The target was formylmethionine deformylase from Coriobacteriales.

Target sequence: MVCDLVKDRAELTKAAQPATAEDSAVAQDVEDTLASLDDASCLAANQIGYPKAIGAYRDNRGRIHVLFNPAITSKMQPFKTQEGCLTKDEPSRVTRYRRIRVSYDALEAGKLVHHEKAFGDWYAEMVQHIVDHIAGAYV

Starting nanobody, numbered sequentially along the chain: QVQLVESGGGLVQAGGSLRLSCAASGFTVSDYWMAWYRQAPGKEREWVAAIGPFGIETKYADSVKGRFTISRDNAKNTVYLQMNSLKPEDTAVYYCYVLLGDDYWGQGTQVTVSA

In silico complex, binder last:
């Protein structure tokens, strides 16, 4: 289901709870909502009102990848930049890392399956933005 | 070497229009969020508008929504701020801004809106 975006800072700054396979409906709402937003590259569940550790990003072929419980396990090559966000007017000043490794789960045949993957450049920035929302950072 | 050069400021009567330009060199404007800020005498610098990388996503401060339009011309590596329905409270020095490792500001261009 496509959901409305949450813009309330108090709601956006609450840290999300861990997600389980029982949160598959939340993951579907995140995916459907991101798919409906032509100019958006990523979305976290709390931006649509669910305080769960779920986010999604769009790849360069338009496919959407849903991450459960993403955590950054290593990071290199910091740089400072501004990032805009769907749920905040003024772009945020952030430090991002050009190379990261991320631990996460993916929903496969009704079960969460663990993955670890390296992300670079634009995708690294998107995953870091998702992890910030999950942690309750106002970005 | 990163440089931002603003132009297009001037004196205009209330209700008038101006178009500001920010010519950038040393980086590609479509790779980063670019922003306009302004500073009135005796006030803190405030954010006005921003335009995102790769796409056409734009954001505006509430005080300028519906009156100002940020845009860019990637071929000229230039960002614009079209200012319509100008008010005396829009009087300020306008600055182009990018954050890429460090903060980079232009020299600013004066906009004065007379009653």
């Amino acid at each position: 289901m496509v959901c409305d975006l949450v813009k309330d800072r108090a709601e956006l700054t609450k840290a999300a709870q861990p997600a389980t396979a029982e949160d598959s409906a939340v993951a579907q709402d995140v995916e459907d909502t991101l798919a409906s937003l032509d100019d958006a590259s990523c979305l976290a569940a709390n931006q649509i009102g669910y305080p769960k550790a779920i986010g999604a990003y769009r790849d360069n072929r338009g496919r959407i990848h849903v991450l459960f419980n993403p955590a950054i396990t290593s990071k290199m090559q910091p740089f400072k930049t501004q990032e805009g966000c769907l749920t905040k007017d003024e772009p945020s000043r952030v430090t991002r890392y050009r190379r990261i490794r991320v631990s996460y789960d993916a929903l496969e045949a009704g079960k969460l399956v663990h993955h670890e993957k390296a992300f670079g450049d634009w995708y690294a920035e998107m995953v870091q933005h998702i992890v910030d929302h999950i942690a309750g950072a106002y970005v | 070497q990163v440089q931002l050069v603003e132009s297009g400021g001037g004196l205009v009567q209330a209700g008038g229009s101006l178009r500001l330009s920010c010519a950038a060199s040393g980086f590609t404007v479509s790779d980063y969020w670019m922003a306009w800020y302004r500073q009135a005498p005796g006030k803190e610098r405030e954010w006005v508008a921003a335009i995102g990388p790769f796409g056409i996503e734009t954001k505006y401060a509430d005080s300028v929504k519906g009156r100002f339009t940020i845009s860019r011309d990637n071929a000229k590596n230039t960002v614009y701020l079209q200012m319509n329905s100008l008010k005396p409270e829009d009087t300020a020095v306008y600055y182009c801004y990018v954050l890429l490792g460090d903060d980079y500001w232009g020299q600013g261009t004066q906009v004065t809106v007379s009653a």

All structures and outcomes were computed by structure prediction, and none was measured.

## Variant 1

Phenylalanine in place of Leu99 and glycine in place of Asp103, both in the binder's CDR3, gave much weaker predicted binding than the starting design. Leu99 had packed against target Lys80, Thr81, Gln82 and Arg93, and Asp103 had formed a salt bridge with that arginine. The variant could not be placed reliably, and either substitution could have been responsible.

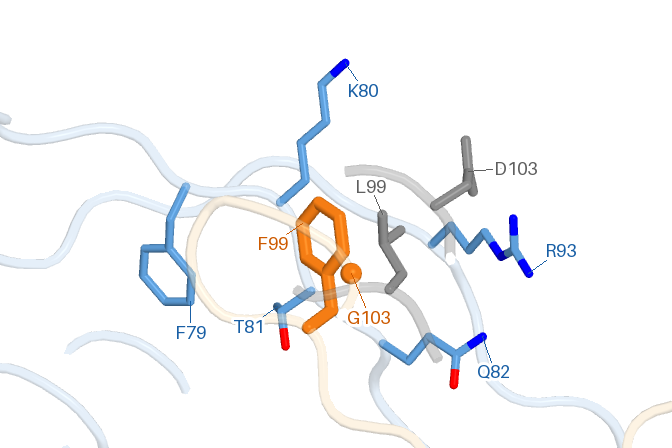
Phe99 and Gly103 near target Lys80, Gln82 and Arg93, with old side chains gray, new ones orange and target residues blue. In every panel, a dashed line is a polar contact in that particular model; the text goes by what most predictions agree on, which may be fewer bonds.

## Variant 2

Serine in place of CDR3 Tyr97 greatly impaired predicted binding, leaving no dependable binding mode. The tyrosine had rested on target Gln82 and hydrogen-bonded to Arg93. Serine kept a hydroxyl but probably lacked the reach for either job.

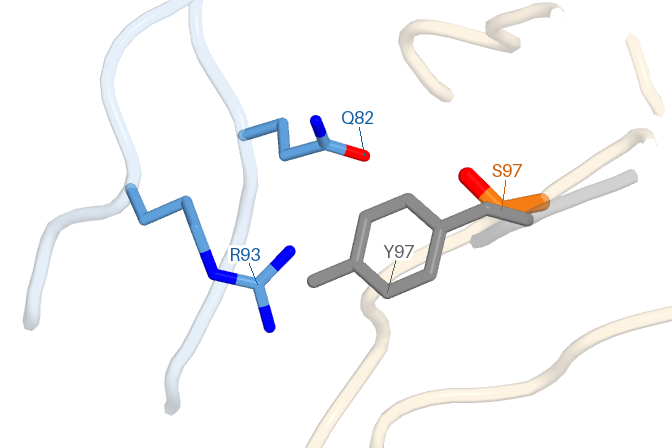
Serine replacing Tyr97, with target Gln82 and Arg93.

## Variant 3

With valine in place of CDR1 Trp33 and isoleucine in place of CDR2 Gly55, the modelled hold was firmer. Val33 kept tryptophan's packing on target Gln82 and Pro91, gave up Glu83 and Gly84, and added a backbone hydrogen bond to Gln82. Where glycine had made no lasting contact, Ile55 packed against target Cys42, Gly84 and His129 and hydrogen-bonded to Ser41 through its backbone. Binder Pro53 and Phe54 also gained contacts with helical target residues, suggesting a better-seated CDR2. Both substitutions entered the running best.

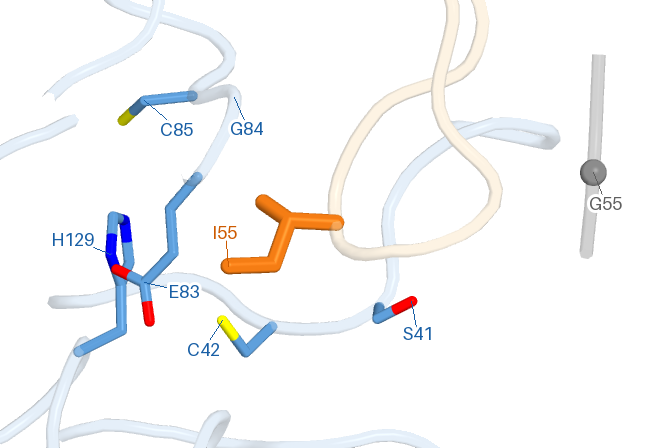
Isoleucine replacing Gly55 near target Ser41, Cys42 and His129, with the old binder laid onto the new pose.

## Variant 4

Isoleucine in place of Val33 and arginine in place of CDR2 Ile56 were predicted to bind worse than the running best. Ile33 kept valine's contacts and added target Glu83. Ile56 had packed on target Gly84 and Leu86, whereas arginine only grazed Leu5 and Asp39. Lost hydrophobic packing was a plausible cause, though neither substitution was tested alone.

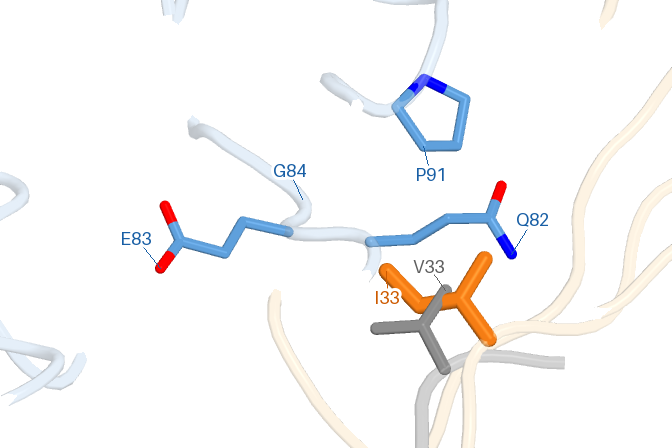
Isoleucine replacing Val33, with target Gln82, Glu83 and Pro91.

## Variant 5

The outcome of tyrosine in place of CDR2 Lys59 was a large loss of predicted binding. Although close to the like charge of target Lys7, the lysine had formed a salt bridge with Asp89 and hydrogen bonds to the backbone of Cys85 and Leu86. Tyrosine merely packed on Gly84, suggesting that this loop suited a flexible, positively charged donor.

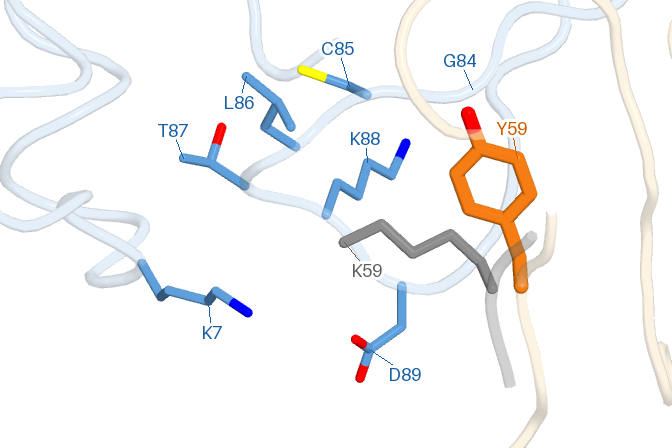
Tyrosine replacing Lys59, with target Gly84, Cys85, Leu86 and Asp89.

## Variant 6

Asparagine in place of CDR3 Gly101 made predicted binding much stronger than in the running best. It kept glycine's backbone hydrogen bond with target Lys80, added a side-chain bond to the same backbone, and packed on Phe79. The short amide apparently fitted the edge of this strand well. Binder Tyr37 also traded a hydrogen bond with target Arg93 for one with Gln82. Asn101 was carried forward.

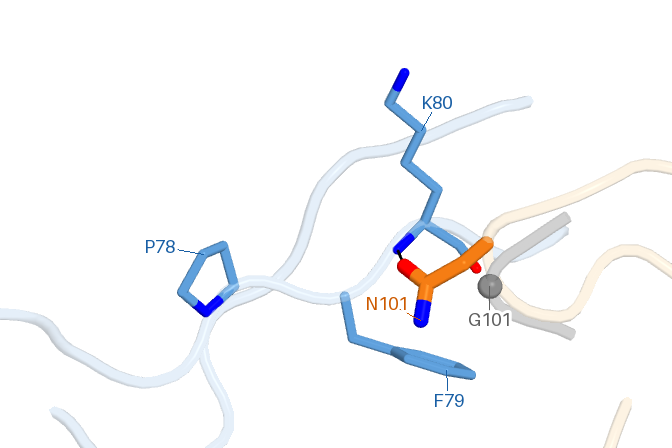
Asparagine replacing Gly101, with target Phe79 and Lys80.

## Variant 7

Phenylalanine in place of Leu99, this time with glutamine in place of Asp103, severely impaired predicted binding. No reliable pose emerged. Glutamine could not reproduce the salt bridge to target Arg93, and the ring may have been too bulky for leucine's site, but the two effects could not be separated.

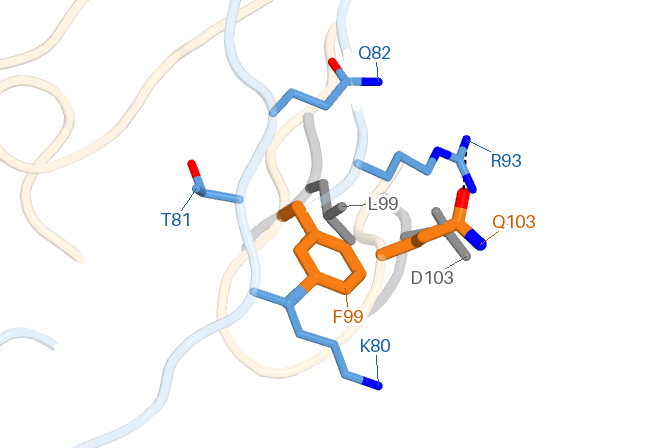
Phe99 and Gln103 in the binder, with target Thr81, Gln82 and Arg93.

## Variant 8

With isoleucine in place of CDR2 Phe54 and alanine in place of Asn101, the computed hold was looser than that of the running best. Ile54 preserved the packing on target Trp122 and Glu125. Ala101 only brushed Lys80, losing both hydrogen bonds and the Phe79 contact, which made it the likelier cause.

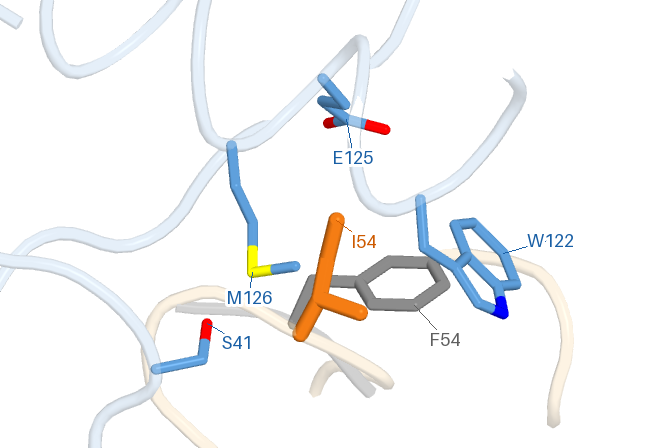
Isoleucine replacing Phe54, with target Trp122, Glu125 and Met126.

## Variant 9

Isoleucine in place of Phe54 and valine in place of Ile56 were predicted to bind better than the running best. Ile54 added target Met126 to the Trp122 and Glu125 contacts, while Val56 kept the packing on Gly84, Cys85 and Leu86. Binder Glu57 gained a backbone hydrogen bond with target Asp39. The smaller hydrophobic pair may have let CDR2 settle closer, and both were kept.

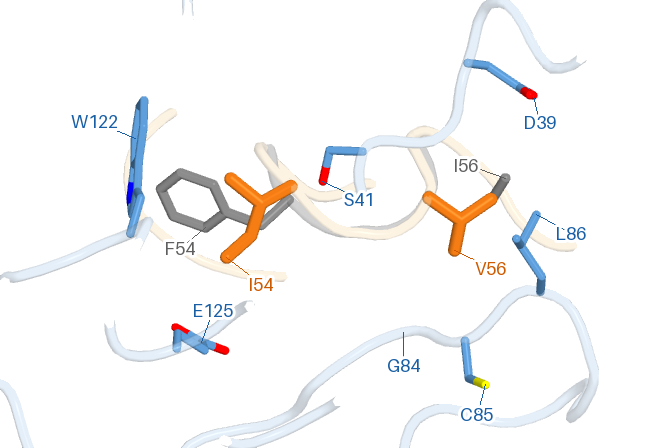
Val56 and Ile54 in the binder, with target Gly84, Leu86, Trp122 and Glu125.

## Variant 10

Aspartate in place of Asn101 and glutamate in place of Asp103 brought a large predicted loss, with no trustworthy pose. Aspartate lacked the amide hydrogens that probably bonded to the backbone of target Lys80. Glutamate kept the charge facing Arg93 but was longer. Either could have upset the fit.

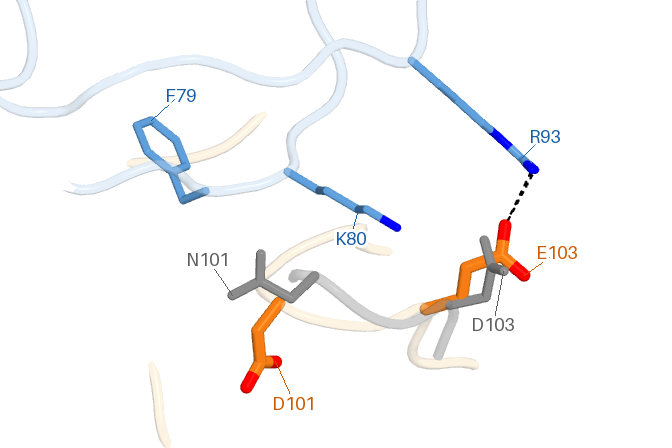
Asp101 and Glu103 in the binder, with target Phe79, Lys80 and Arg93.

## Variant 11

Threonine in place of Asp103 gave far weaker predicted binding than the running best, and no settled pose. This substitution isolated position 103, suggesting that the salt bridge to target Arg93 was an anchor that a neutral hydroxyl could not replace.

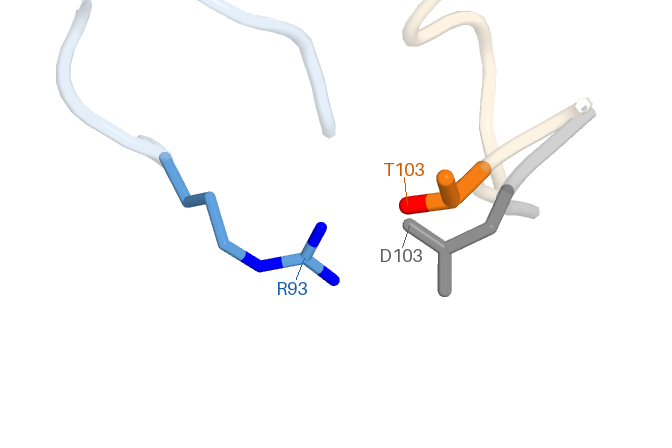
Threonine replacing Asp103 near target Arg93, with the variant laid onto the earlier pose.

## Variant 12

Lysine in place of CDR1 Asp31 left predicted binding about where it was. Both residues only skimmed target Trp122, probably too peripherally for the charge reversal to matter. Asp31 stayed.

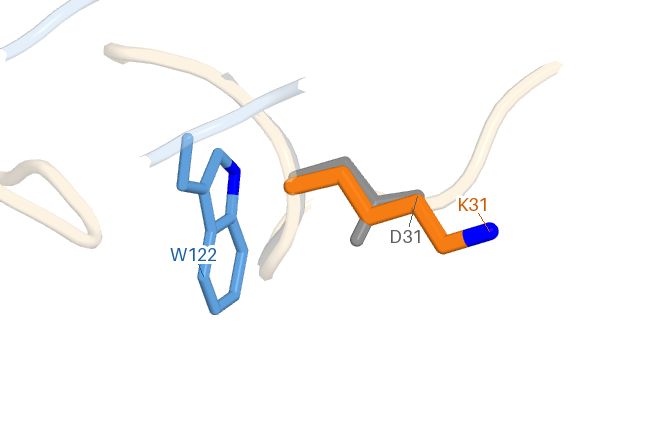
Lysine replacing Asp31, with target Trp122.

## Variant 13

With phenylalanine in place of CDR2 Gly52 and arginine in place of CDR3 Leu100, the modelled hold was much looser. Arginine, like leucine, hardly reached target Lys80. Unlike glycine, Phe52 packed on target Gly84 and Pro91, but the pose shifted, and binder Pro53 and Ile54 lost target Trp122 and Glu125, respectively. The ring may have displaced CDR2.

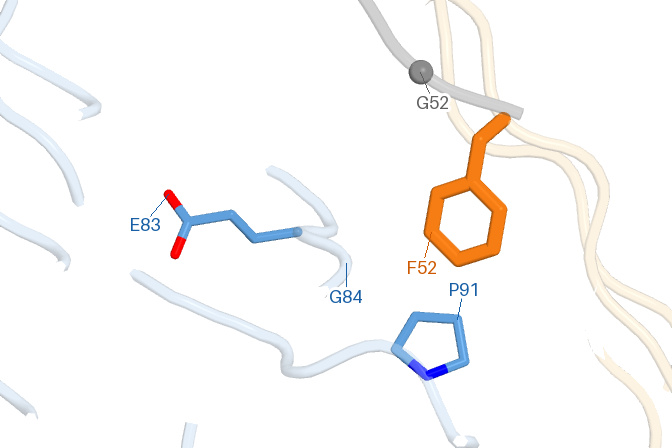
Phenylalanine replacing Gly52, with target Glu83, Gly84 and Pro91.

## Variant 14

Aspartate in place of Leu99 was predicted to bind far worse than the running best and could not be positioned with confidence. Despite nearby target Lys80 and Arg93, a negative charge did not serve here. Leucine had probably packed on the nonpolar stretches of those side chains.

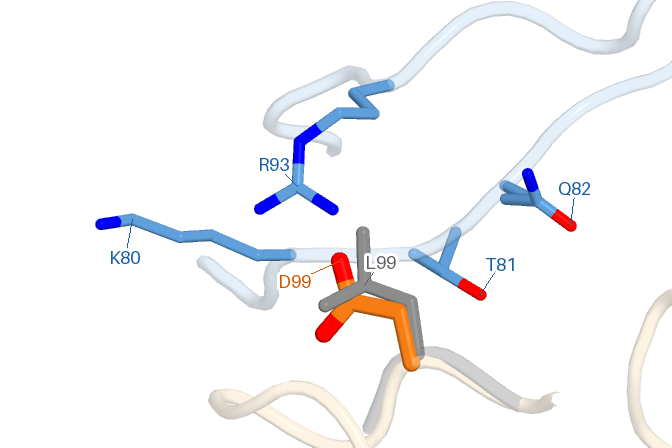
Aspartate replacing Leu99 near target Lys80 and Arg93, with the variant laid onto the earlier pose.

## Variant 15

The outcome of glutamine in place of Asn101 was a large drop in predicted binding. The hydrogen bonds to target Lys80 and the packing on Phe79 disappeared, as did binder Leu99's backbone bond to target Thr81. One extra methylene apparently put the amide out of register.

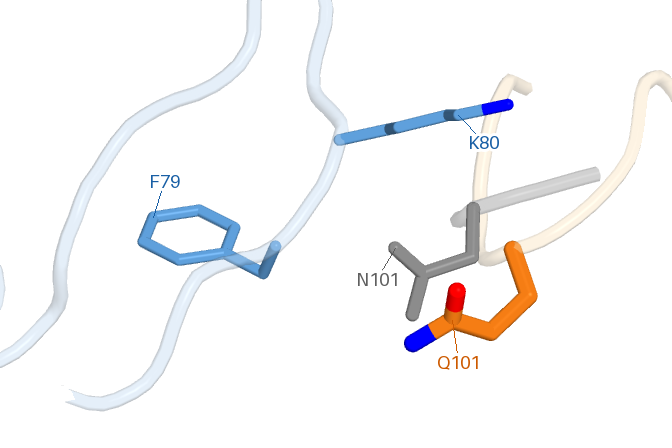
Glutamine replacing Asn101, with target Phe79 and Lys80.

## Variant 16

Histidine in place of CDR1 Tyr32 and phenylalanine in place of Gly52 gave weaker predicted binding than the running best. Histidine lost tyrosine's faint contacts with target Thr81 and Arg98. Phe52 packed on target Glu83, Gly84 and Pro91, but binder Val33 lost Pro91 and Ile54 lost Met126. Crowding was again plausible, although Phe52 was never tested alone.

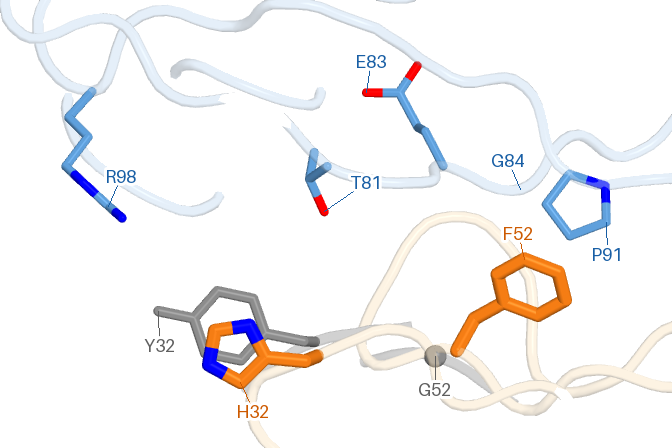
Phe52 and His32 in the binder, with target Thr81, Gly84, Pro91 and Arg98.

## Variant 17

Lysine in place of Asp31 and serine in place of CDR2 Thr58 made no real difference to predicted binding. Position 31 still only grazed target Trp122, and neither residue at 58 made a lasting contact. Neither substitution was kept.

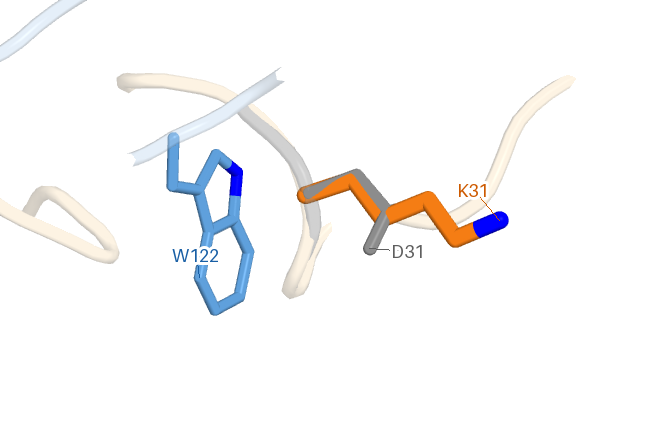
Lysine replacing Asp31, beside target Trp122.

## The final design

Variant 9 was the overall best, with a confidently modelled interface and far stronger predicted binding than the start. It carried Val33, Ile54, Ile55, Val56 and Asn101.

Final sequence: QVQLVESGGGLVQAGGSLRLSCAASGFTVSDYVMAWYRQAPGKEREWVAAIGPIIVETKYADSVKGRFTISRDNAKNTVYLQMNSLKPEDTAVYYCYVLLNDDYWGQGTQVTVSA

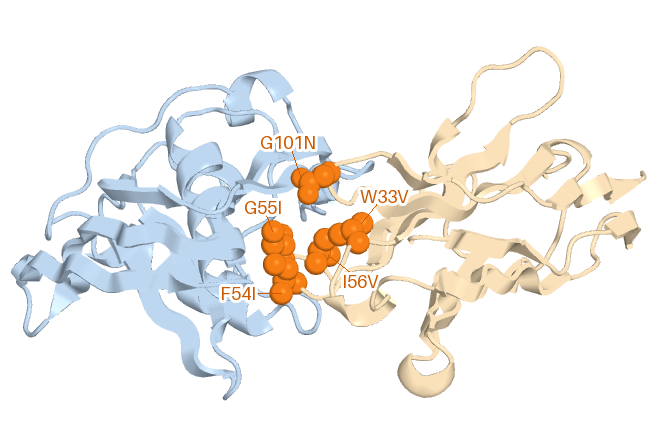
The final complex, with the target pale blue, the binder pale orange and side chains that differ from the start as orange spheres.

## What the predictions favored

In CDR3, the predictions favored aromatic, hydrogen-bonding Tyr97 and hydrophobic Leu99 against target Gln82 and Arg93, and acidic Asp103 paired with that arginine. Position 101 suited asparagine's short amide, bonded to the backbone of target Lys80.

In CDR2, they favored branched hydrophobic residues: Ile54 on target Trp122 and Met126, Ile55 by Cys42 and His129, and Val56 on Gly84 to Leu86. These arrived in paired substitutions, as did Val33 on target Pro91, so individual contributions remained uncertain. Binder Lys59 supplied a positive charge for target Asp89, while the unchanged framework Tyr37 and Trp47 contacted Glu90.

The predictions argued against serine at binder position 97, aspartate at 99, glutamine at 101, threonine at 103 and tyrosine at 59. Paired substitutions also cast doubt on phenylalanine at 52 or 99 and arginine at 56. Positions 31 and 58 tolerated the substitutions tried.